# A minibinder for a Kribbella PPOX class enzyme

The surface this binder covers combines strands bearing valine and leucine, a loop tryptophan and histidine, a helical phenylalanine and several arginines. It belongs to a PPOX class probable F420-dependent enzyme from Kribbella, and the sequence shown may be a single domain of that protein.

Target sequence: METTPEIDAILAKPLHAVAGFNRPGNSPHLSVVWFDWDGTTFRLSTLRSRLKYRLFTRDPHLSLLINDPETLQYVAAVGEAHEEGGHAELSKRMFARYLPGQNPGDRPDDPDRVVLALTPERITSGS

Starting binder, a helical design of 65 residues: MADDDDGEVLTLSEYNRRIEEKMKEVREAEKNPDATLEEYVSLVEELASLAKKAGNYDLVEELFS

Backbone model:
């Protein structure tokens, strides 16, 4: 699934995402997260101790909504996520994106932190 | 909270107290079936603002993890 210049322009802004994690027989669990977008794949960081991680391990299909409150444009994406390493490198990119001028604290090997990567099966924009 | 910042420098202890109070509100909203997404997002954003003012940038990242 290819993105558009409109989608890429929205995702280049340091907007927050609302991530939906599926629950059996219930409405999804919603979480406000930072995300990284490389032109193809969303990455978010979480902790193995979080409910969203447990839900992800049971059903890896996630939904993302990124809303721009200034333009009222949005990006909506769905897809199957998978676990990756590299949380320290992702933290550096997240700080550059969301907290420019600041650096993450020293976290040499945090076994609780994990990266979830999602290449969208469907991605759309609107307003 | 941002509206209370009239140029006054609050102590780190006072920022941390306000952070703890706001964390309770966020957790309460997470459990409340009547809370709107807008209300929840607003609380998280306010908490992140307090964490930034306290210089606790690792907490900011944790809030969005």
């Amino acid at each position: 699934m290819e993105t558009t210049p409109e989608i890429d322009a929205i995702l280049a802004k340091p907007l927050h995402a609302v991530a939906g994690f599926n629950r059996p027989g219930n409405s999804p669990h919603l979480s406000v997260v930072w995300f990284d977008w490389d032109g193809t794949t969303f990455r978010l960081s979480t902790l193995r101790s979080r409910l969203k991680y447990r839900l992800f391990t049971r059903d890896p299909h996630l939904s993302l909504l990124i809303n721009d409150p200034e333009t009222l444009q949005y990006v909506a994406a769905v897809g199957e996520a998978h676990e990756e390493g590299g949380h320290a490198e992702l933290s550096k990119r997240m700080f550059a994106r969301y907290l420019p001028g600041q650096n993450p604290g020293d976290r040499p090997d945090d076994p609780d932190r994990v990266v979830l990567a999602l290449t969208p099966e469907r991605i759309t924009s609107g307003s | 909270m941002a509206d209370d910042d009239d140029g006054e420098v609050l102590t780190l202890s006072e920022y941390n107290r306000r952070i703890e109070e706001k964390m309770k509100e966020v957790r309460e909203a997470e459990k409340n079936p009547d809370a709107t997404l807008e209300e929840y997002v607003s609380l998280v954003e306010e908490l992140a603002s307090l964490a930034k003012k306290a210089g606790n940038y690792d907490l900011v990242e944790e809030l969005f993890s």

All structures and binding effects here are computed rather than measured, so they may be mistaken. Each mutant is made from, and compared with, the parent, meaning the best design so far. Its replacements carry forward only if it becomes the new parent.

## E38A + E62D

Problem: Indicate whether E38A + E62D is predicted to raise, lower or preserve binding to the target.

Solution: It preserves predicted binding, and the parent stays. Binder position 38, in helix 2, has no steady target contact either way. In helix 3, the shorter D62 keeps the backbone hydrogen bond to target R50 but moves its salt bridging from R50 to target R107 and R113, apparently an even trade. Binder Y40 also leaves target V32.

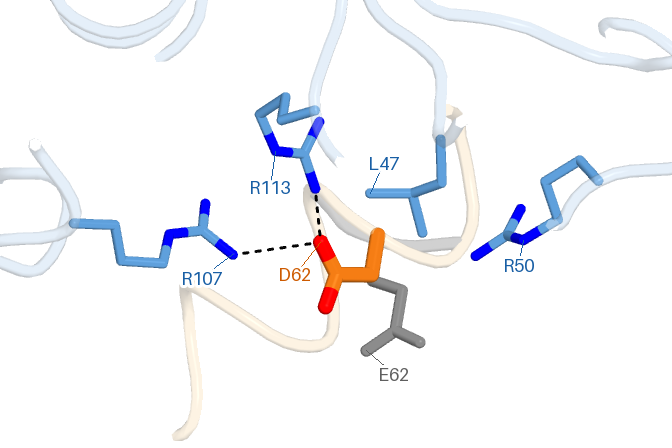
E62D beside target L47, R50, R107 and R113, with the old side chain gray, the new one orange and target residues blue. Only one of the repeated predictions is pictured each time, with dashes for its possible hydrogen bonds; only those that persist from model to model count as bonds in the text.

## L37F

Problem: Is predicted binding enhanced by L37F?

Solution: Yes, enhanced, and this mutant becomes the parent. Binder L37, in helix 2, rests against target V18 and L30. F37 keeps both and reaches target V32, where binder V41 also takes over from Y40. The broader ring probably covers this hydrophobic strand surface more fully.

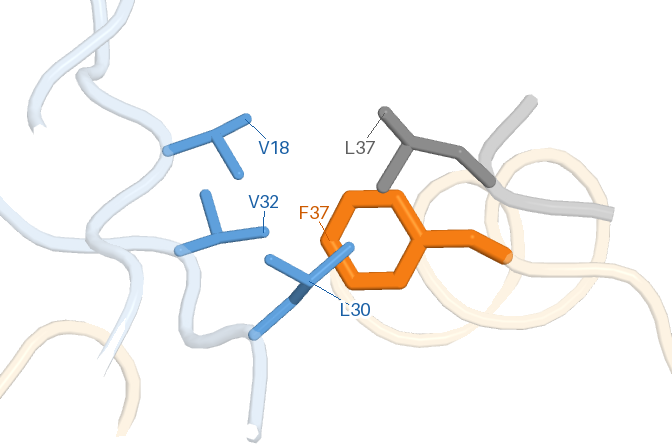
L37F with target V18, L30 and V32.

## F37S

Problem: Does F37S tend to improve or spoil modelled binding?

Solution: It tends to spoil it, so F37 stays. Serine keeps none of the ring's steady contacts with target V18, L30 and V32. It is presumably too small and too polar to cover their nonpolar side chains.

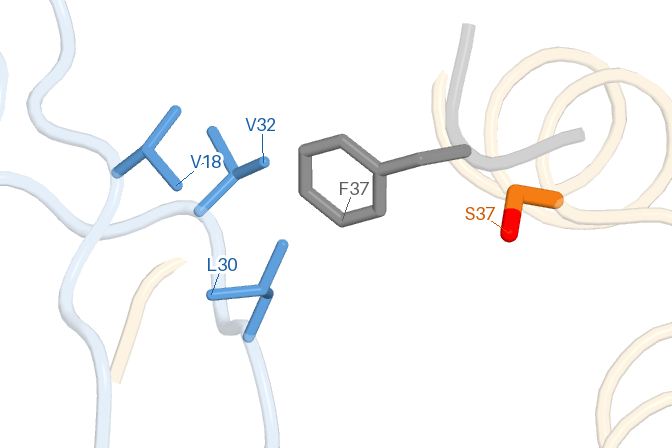
F37S with target V18, L30 and V32.

## V60D + E61Q

Problem: Is V60D + E61Q bad news for predicted binding?

Solution: Yes, very bad news, and neither replacement is kept. In the parent's helix 3, V60 lies against target W34 and L99. Binder E61 touches target W34 and F95, hydrogen bonds to S91 and pairs with R107. The mutant cannot be placed reliably on the target, so its contacts are unknown. Burying a charge at position 60 is a plausible cause, but neither replacement is tested alone.

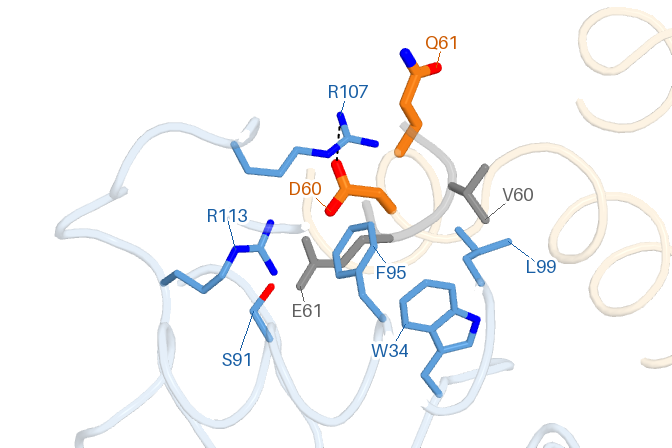
V60D + E61Q with target W34, S91, F95, L99, R107 and R113.

## E45Q + F64L

Problem: Is E45Q + F64L expected to make this a weaker binder?

Solution: Yes, weaker, and the parent stands. Binder E45, in helix 2, only grazes target H16, whereas Q45 hydrogen bonds to it. In helix 3, L64 retains the contacts of F64 with target H16, V32, V33 and W34, including the backbone hydrogen bond to W34. These contacts do not explain the decline, though leucine may fill the site less well than a ring.

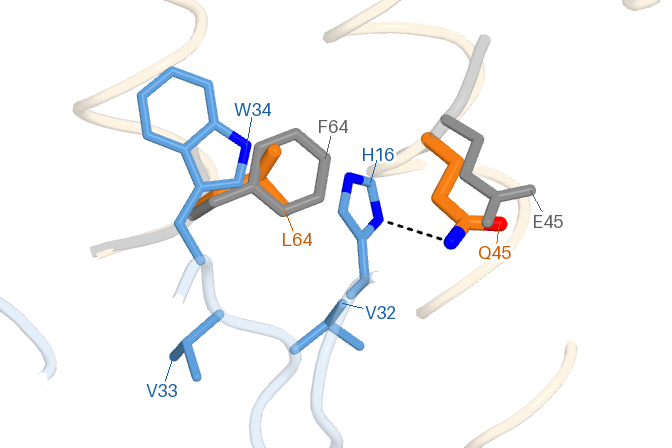
E45Q + F64L with target H16, V32, V33 and W34.

## E30Q

Problem: Indicate whether E30Q raises, lowers or preserves computed binding.

Solution: It preserves it, and the parent is retained. Binder position 30, in helix 1, makes no steady target contact as an acid or an amide, so its charge seems to matter little.

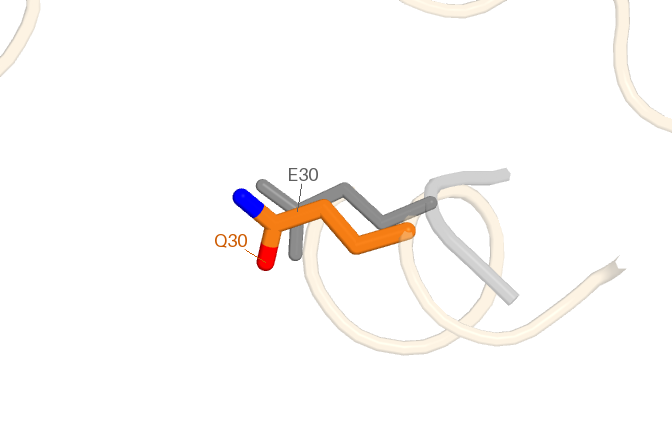
E30Q, with no target residue near enough to draw.

## M1V

Problem: Is modelled binding enhanced by M1V?

Solution: No, essentially unaltered, so M1 stays. The binder's first residue lies in a loop, where neither methionine nor valine makes lasting contact with the target.

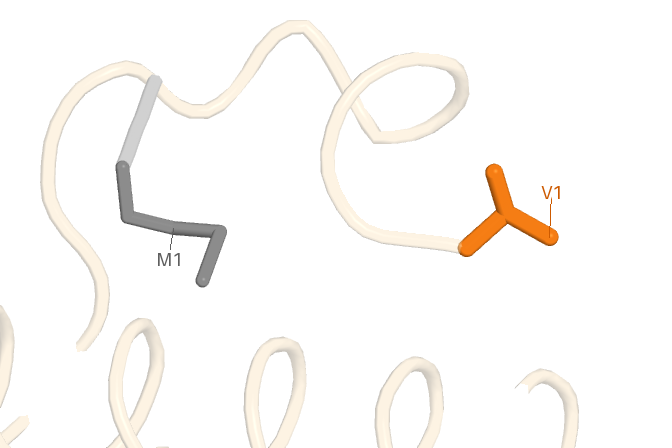
M1V, with the old binder laid onto the new pose and no target residue close enough to show.

## F37I

Problem: Would F37I be predicted to improve or spoil binding?

Solution: It is predicted to spoil it, and F37 remains. Isoleucine holds on to target L30 but loses V18 and V32, and binder V41 also parts from target V32. Hydrophobicity alone appears insufficient here, since the compact, branched side chain lacks the ring's reach.

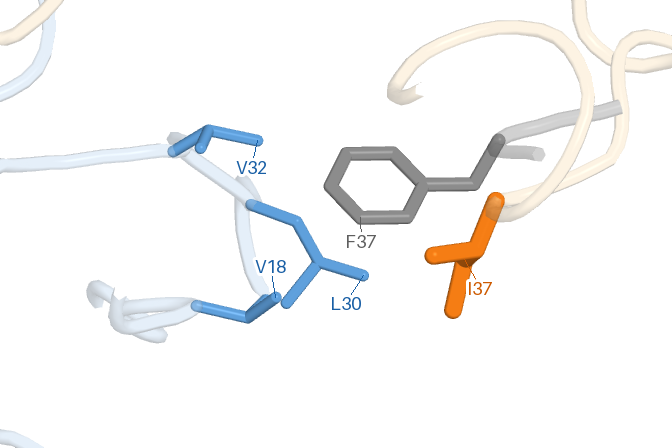
F37I with target V18, L30 and V32.

## E61D + F64L

Problem: Is E61D + F64L bad news for computed binding?

Solution: Yes, it is bad news, and the parent stays. Binder D61 still touches target W34 and F95, but loses the S91 hydrogen bond and pairs with R113 instead of R107. L64 keeps the partners of F64. Elsewhere, binder E45 gains packing and a hydrogen bond with target H16, binder F37 leaves target V32, and binder E62 loses its salt bridge to target R50. Both mutants containing F64L fall behind, which casts suspicion on leucine without isolating it.

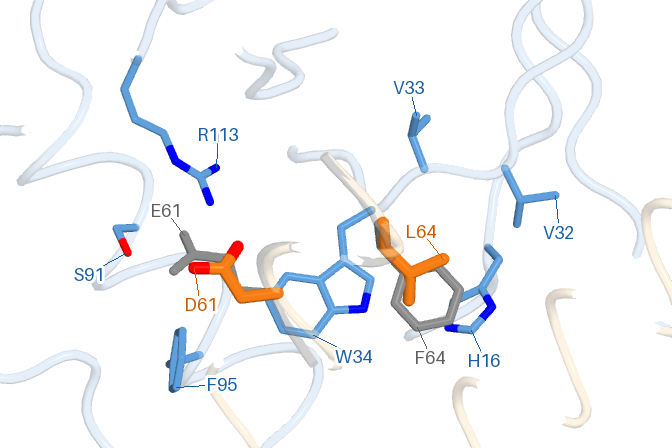
E61D + F64L with target H16, V32, V33, W34, S91, F95 and R113.

## Y57R + E61S

Problem: Does Y57R + E61S make this a weaker binder in the predictions?

Solution: Yes, far weaker, and the mutant is dropped. Binder Y57, in helix 3, lies against target F95, L99 and Q102. Arginine keeps only F95 among these, adding contact with target P104 and a hydrogen bond to the N103 backbone. Binder S61 still meets target W34 and F95 but loses S91 and R107. Binder V41 leaves target V32, and binder E62 loses its salt bridge to target R50. Poorer cover around target F95 and L99 may be responsible, and either replacement could contribute.

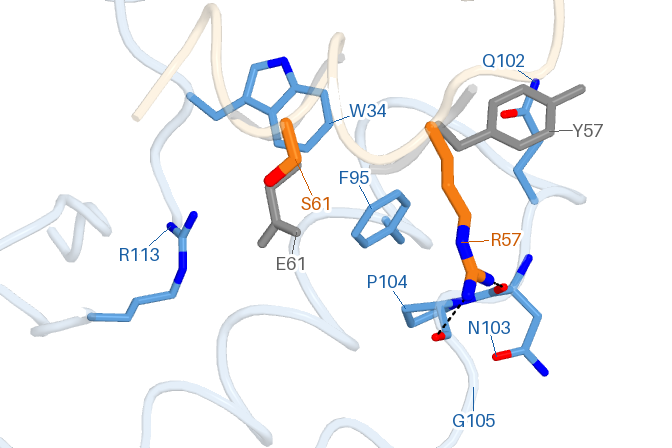
Y57R + E61S with target W34, F95, Q102, N103, P104, G105 and R113.

## F37Y + F64V

Problem: Indicate whether F37Y + F64V raises, lowers or preserves predicted binding.

Solution: It lowers it, so both phenylalanines stay. Binder Y37 covers target V18 and L30 but misses V32. Binder V64 keeps target V33, W34 and the backbone hydrogen bond, while losing H16 and V32. Binder V44 now reaches target V32, but binder Y57 leaves target F95 and binder D58 loses its salt bridge to target R107. Thinner packing over the strands is a possible reason, though the two replacements cannot be separated.

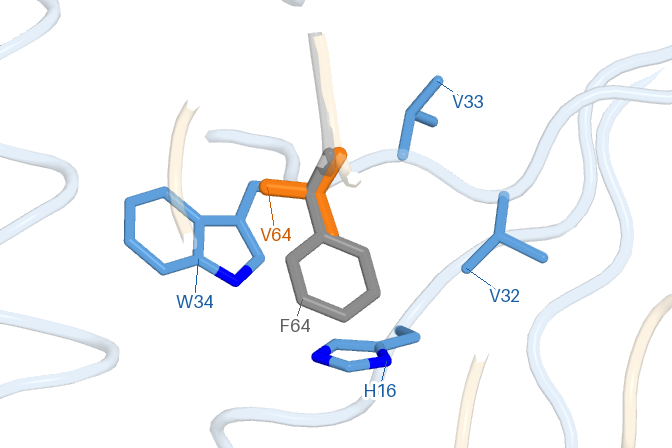
F64V with target H16, V32, V33 and W34.

## E61K

Problem: Is computed binding enhanced by E61K?

Solution: No, essentially unaltered, and E61 stays. Lysine preserves the contacts with target W34 and F95 and the hydrogen bond to S91. It gives up the salt bridge to target R107 and sits against the like-charged R113. Binder D58 also loses its bridge to target R107, while binder E45 gains a hydrogen bond to target H16. Tolerance of this reversal suggests that a long side chain with a polar tip matters more here than the sign of its charge.

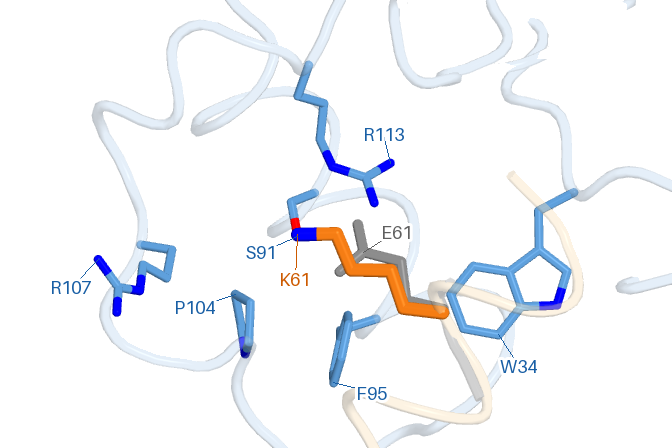
E61K with target W34, S91, F95, P104, R107 and R113.

## Y57F

Problem: Does Y57F tend to improve or spoil predicted binding?

Solution: It seems to do neither, so Y57 remains. Phenylalanine meets target F95, L99 and Q102 just as tyrosine does, suggesting that the ring does the work and the hydroxyl is dispensable.

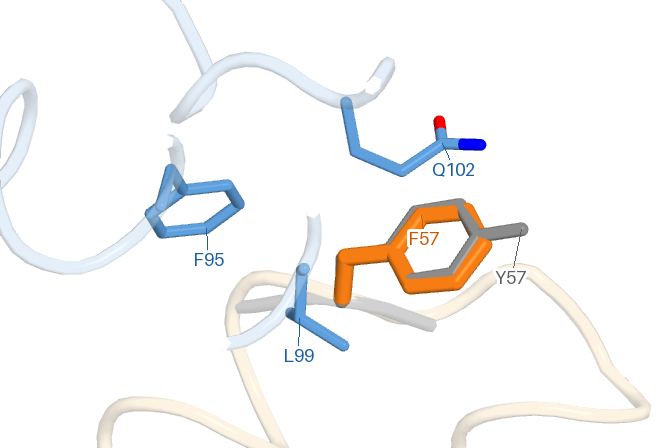
Y57F with target F95, L99 and Q102.

## Y40F + F64Y

Problem: Is Y40F + F64Y bad news for modelled binding?

Solution: No, it is good news, and both replacements join L37F in the new parent. Binder position 40, in helix 2, has no steady target contact before or after. Y64 keeps target H16, V32, V33 and W34 and the backbone hydrogen bond, while binder V41 leaves target V32. The contacts do not explain the gain. Position 64 is the one at the interface, but an indirect effect of F40 cannot be excluded.

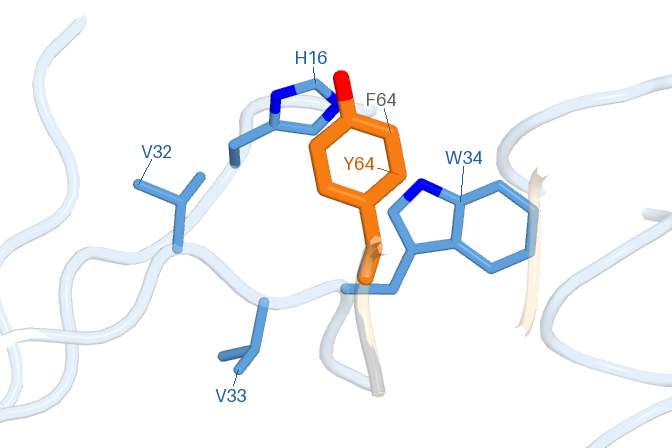
F64Y with target H16, V32, V33 and W34.

## D58F + Y64M

Problem: Is D58F + Y64M expected to make this a weaker binder?

Solution: Yes, much weaker, and the parent stands. Binder D58, in helix 3, hydrogen bonds to the backbone of target G105 and pairs with R107. Phenylalanine trades these polar links for packing against target F95, P104 and R107. M64 keeps the partners of Y64. Binder F37 and V60 lose target V32 and L99 respectively, while binder V41 gains target V32 and binder E45 engages target H16. Losing the polar links, the ring at 64 or both may explain the fall.

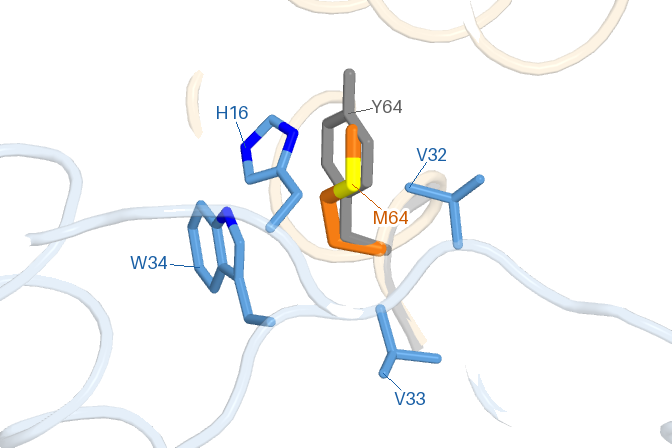
Y64M with target H16, V32, V33 and W34.

## S13E + E62D

Problem: Indicate whether S13E + E62D raises, lowers or preserves modelled binding.

Solution: It preserves it, and neither replacement is kept. Binder position 13, in helix 1, has no steady target contact in either form. D62 again keeps its backbone bond to target R50 while its charge turns to target R107 and R113. Binder D58 adds packing against target R107, with no evident benefit.

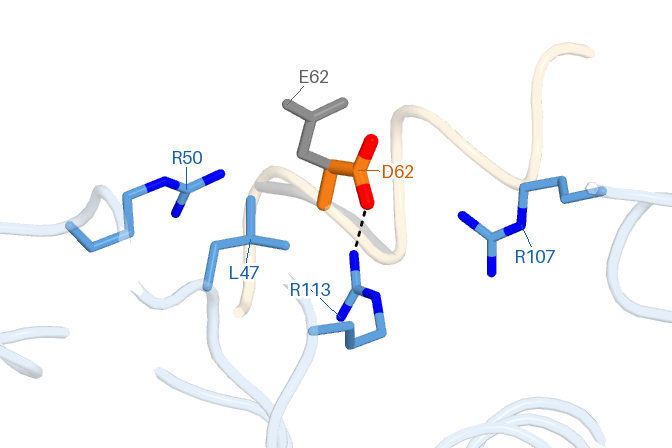
E62D with target L47, R50, R107 and R113.

## E30Q + E62D

Problem: Is predicted binding enhanced by E30Q + E62D?

Solution: No, essentially unaltered, and the parent stays. Binder Q30, like E30, has no lasting target contact. D62 makes the same exchange of arginine partners, and binder D58 again leans on target R107. The neighboring arginines seem able to accommodate either length of acid.

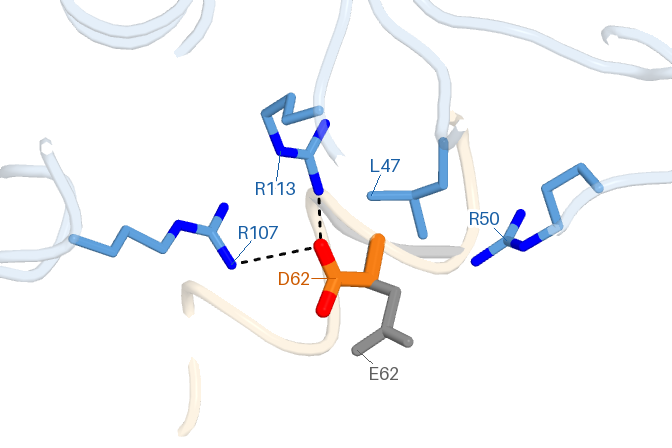
E62D among target L47, R50, R107 and R113.

## The resulting design

The best design carries L37F + Y40F + F64Y. It is predicted to bind better than the starting design, and its interface is modelled with confidence.

Final sequence: MADDDDGEVLTLSEYNRRIEEKMKEVREAEKNPDATFEEFVSLVEELASLAKKAGNYDLVEELYS

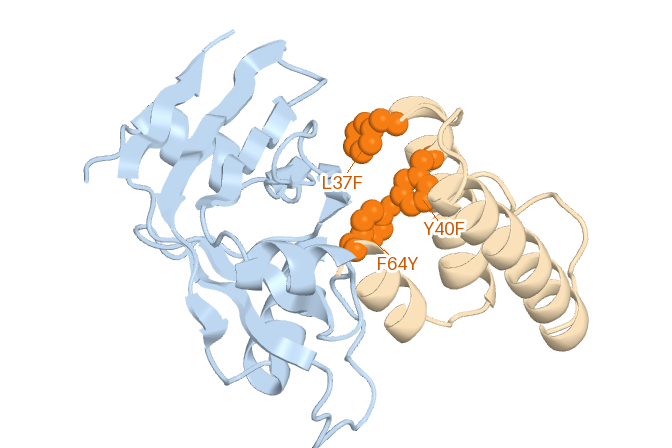
The whole final complex, with the target pale blue, the binder pale orange and side chains that differ from the start as orange spheres.

## What this target wants from a binder

The predictions favor aromatic rings over the target's hydrophobic strands. The clearest case is binder position 37, where phenylalanine spans target V18, L30 and V32 and outperforms leucine, isoleucine and serine. At binder position 64, beside target H16, V32, V33 and W34, they favor tyrosine or phenylalanine, although every replacement there comes paired with another.

Along binder helix 3, the favored pattern is tyrosine or phenylalanine at 57, aspartate at 58, nonpolar valine at 60, a long side chain such as glutamate or lysine at 61, and either acid at 62. The preferences at 58 and 60 also rest on paired replacements. Binder K52 against target L99, and binder S65 hydrogen bonding to target R50, K52 and R113, complete the interface but are untested.

The predictions argue against small or branched residues at binder position 37 and, less directly, against losing the rings at 57 and 64, placing a bulky hydrophobe at 58, adding charge at 60 or shortening 61. The replacements tried at binder positions 1, 13, 30 and 38, which lack steady target contact, show no predicted gain.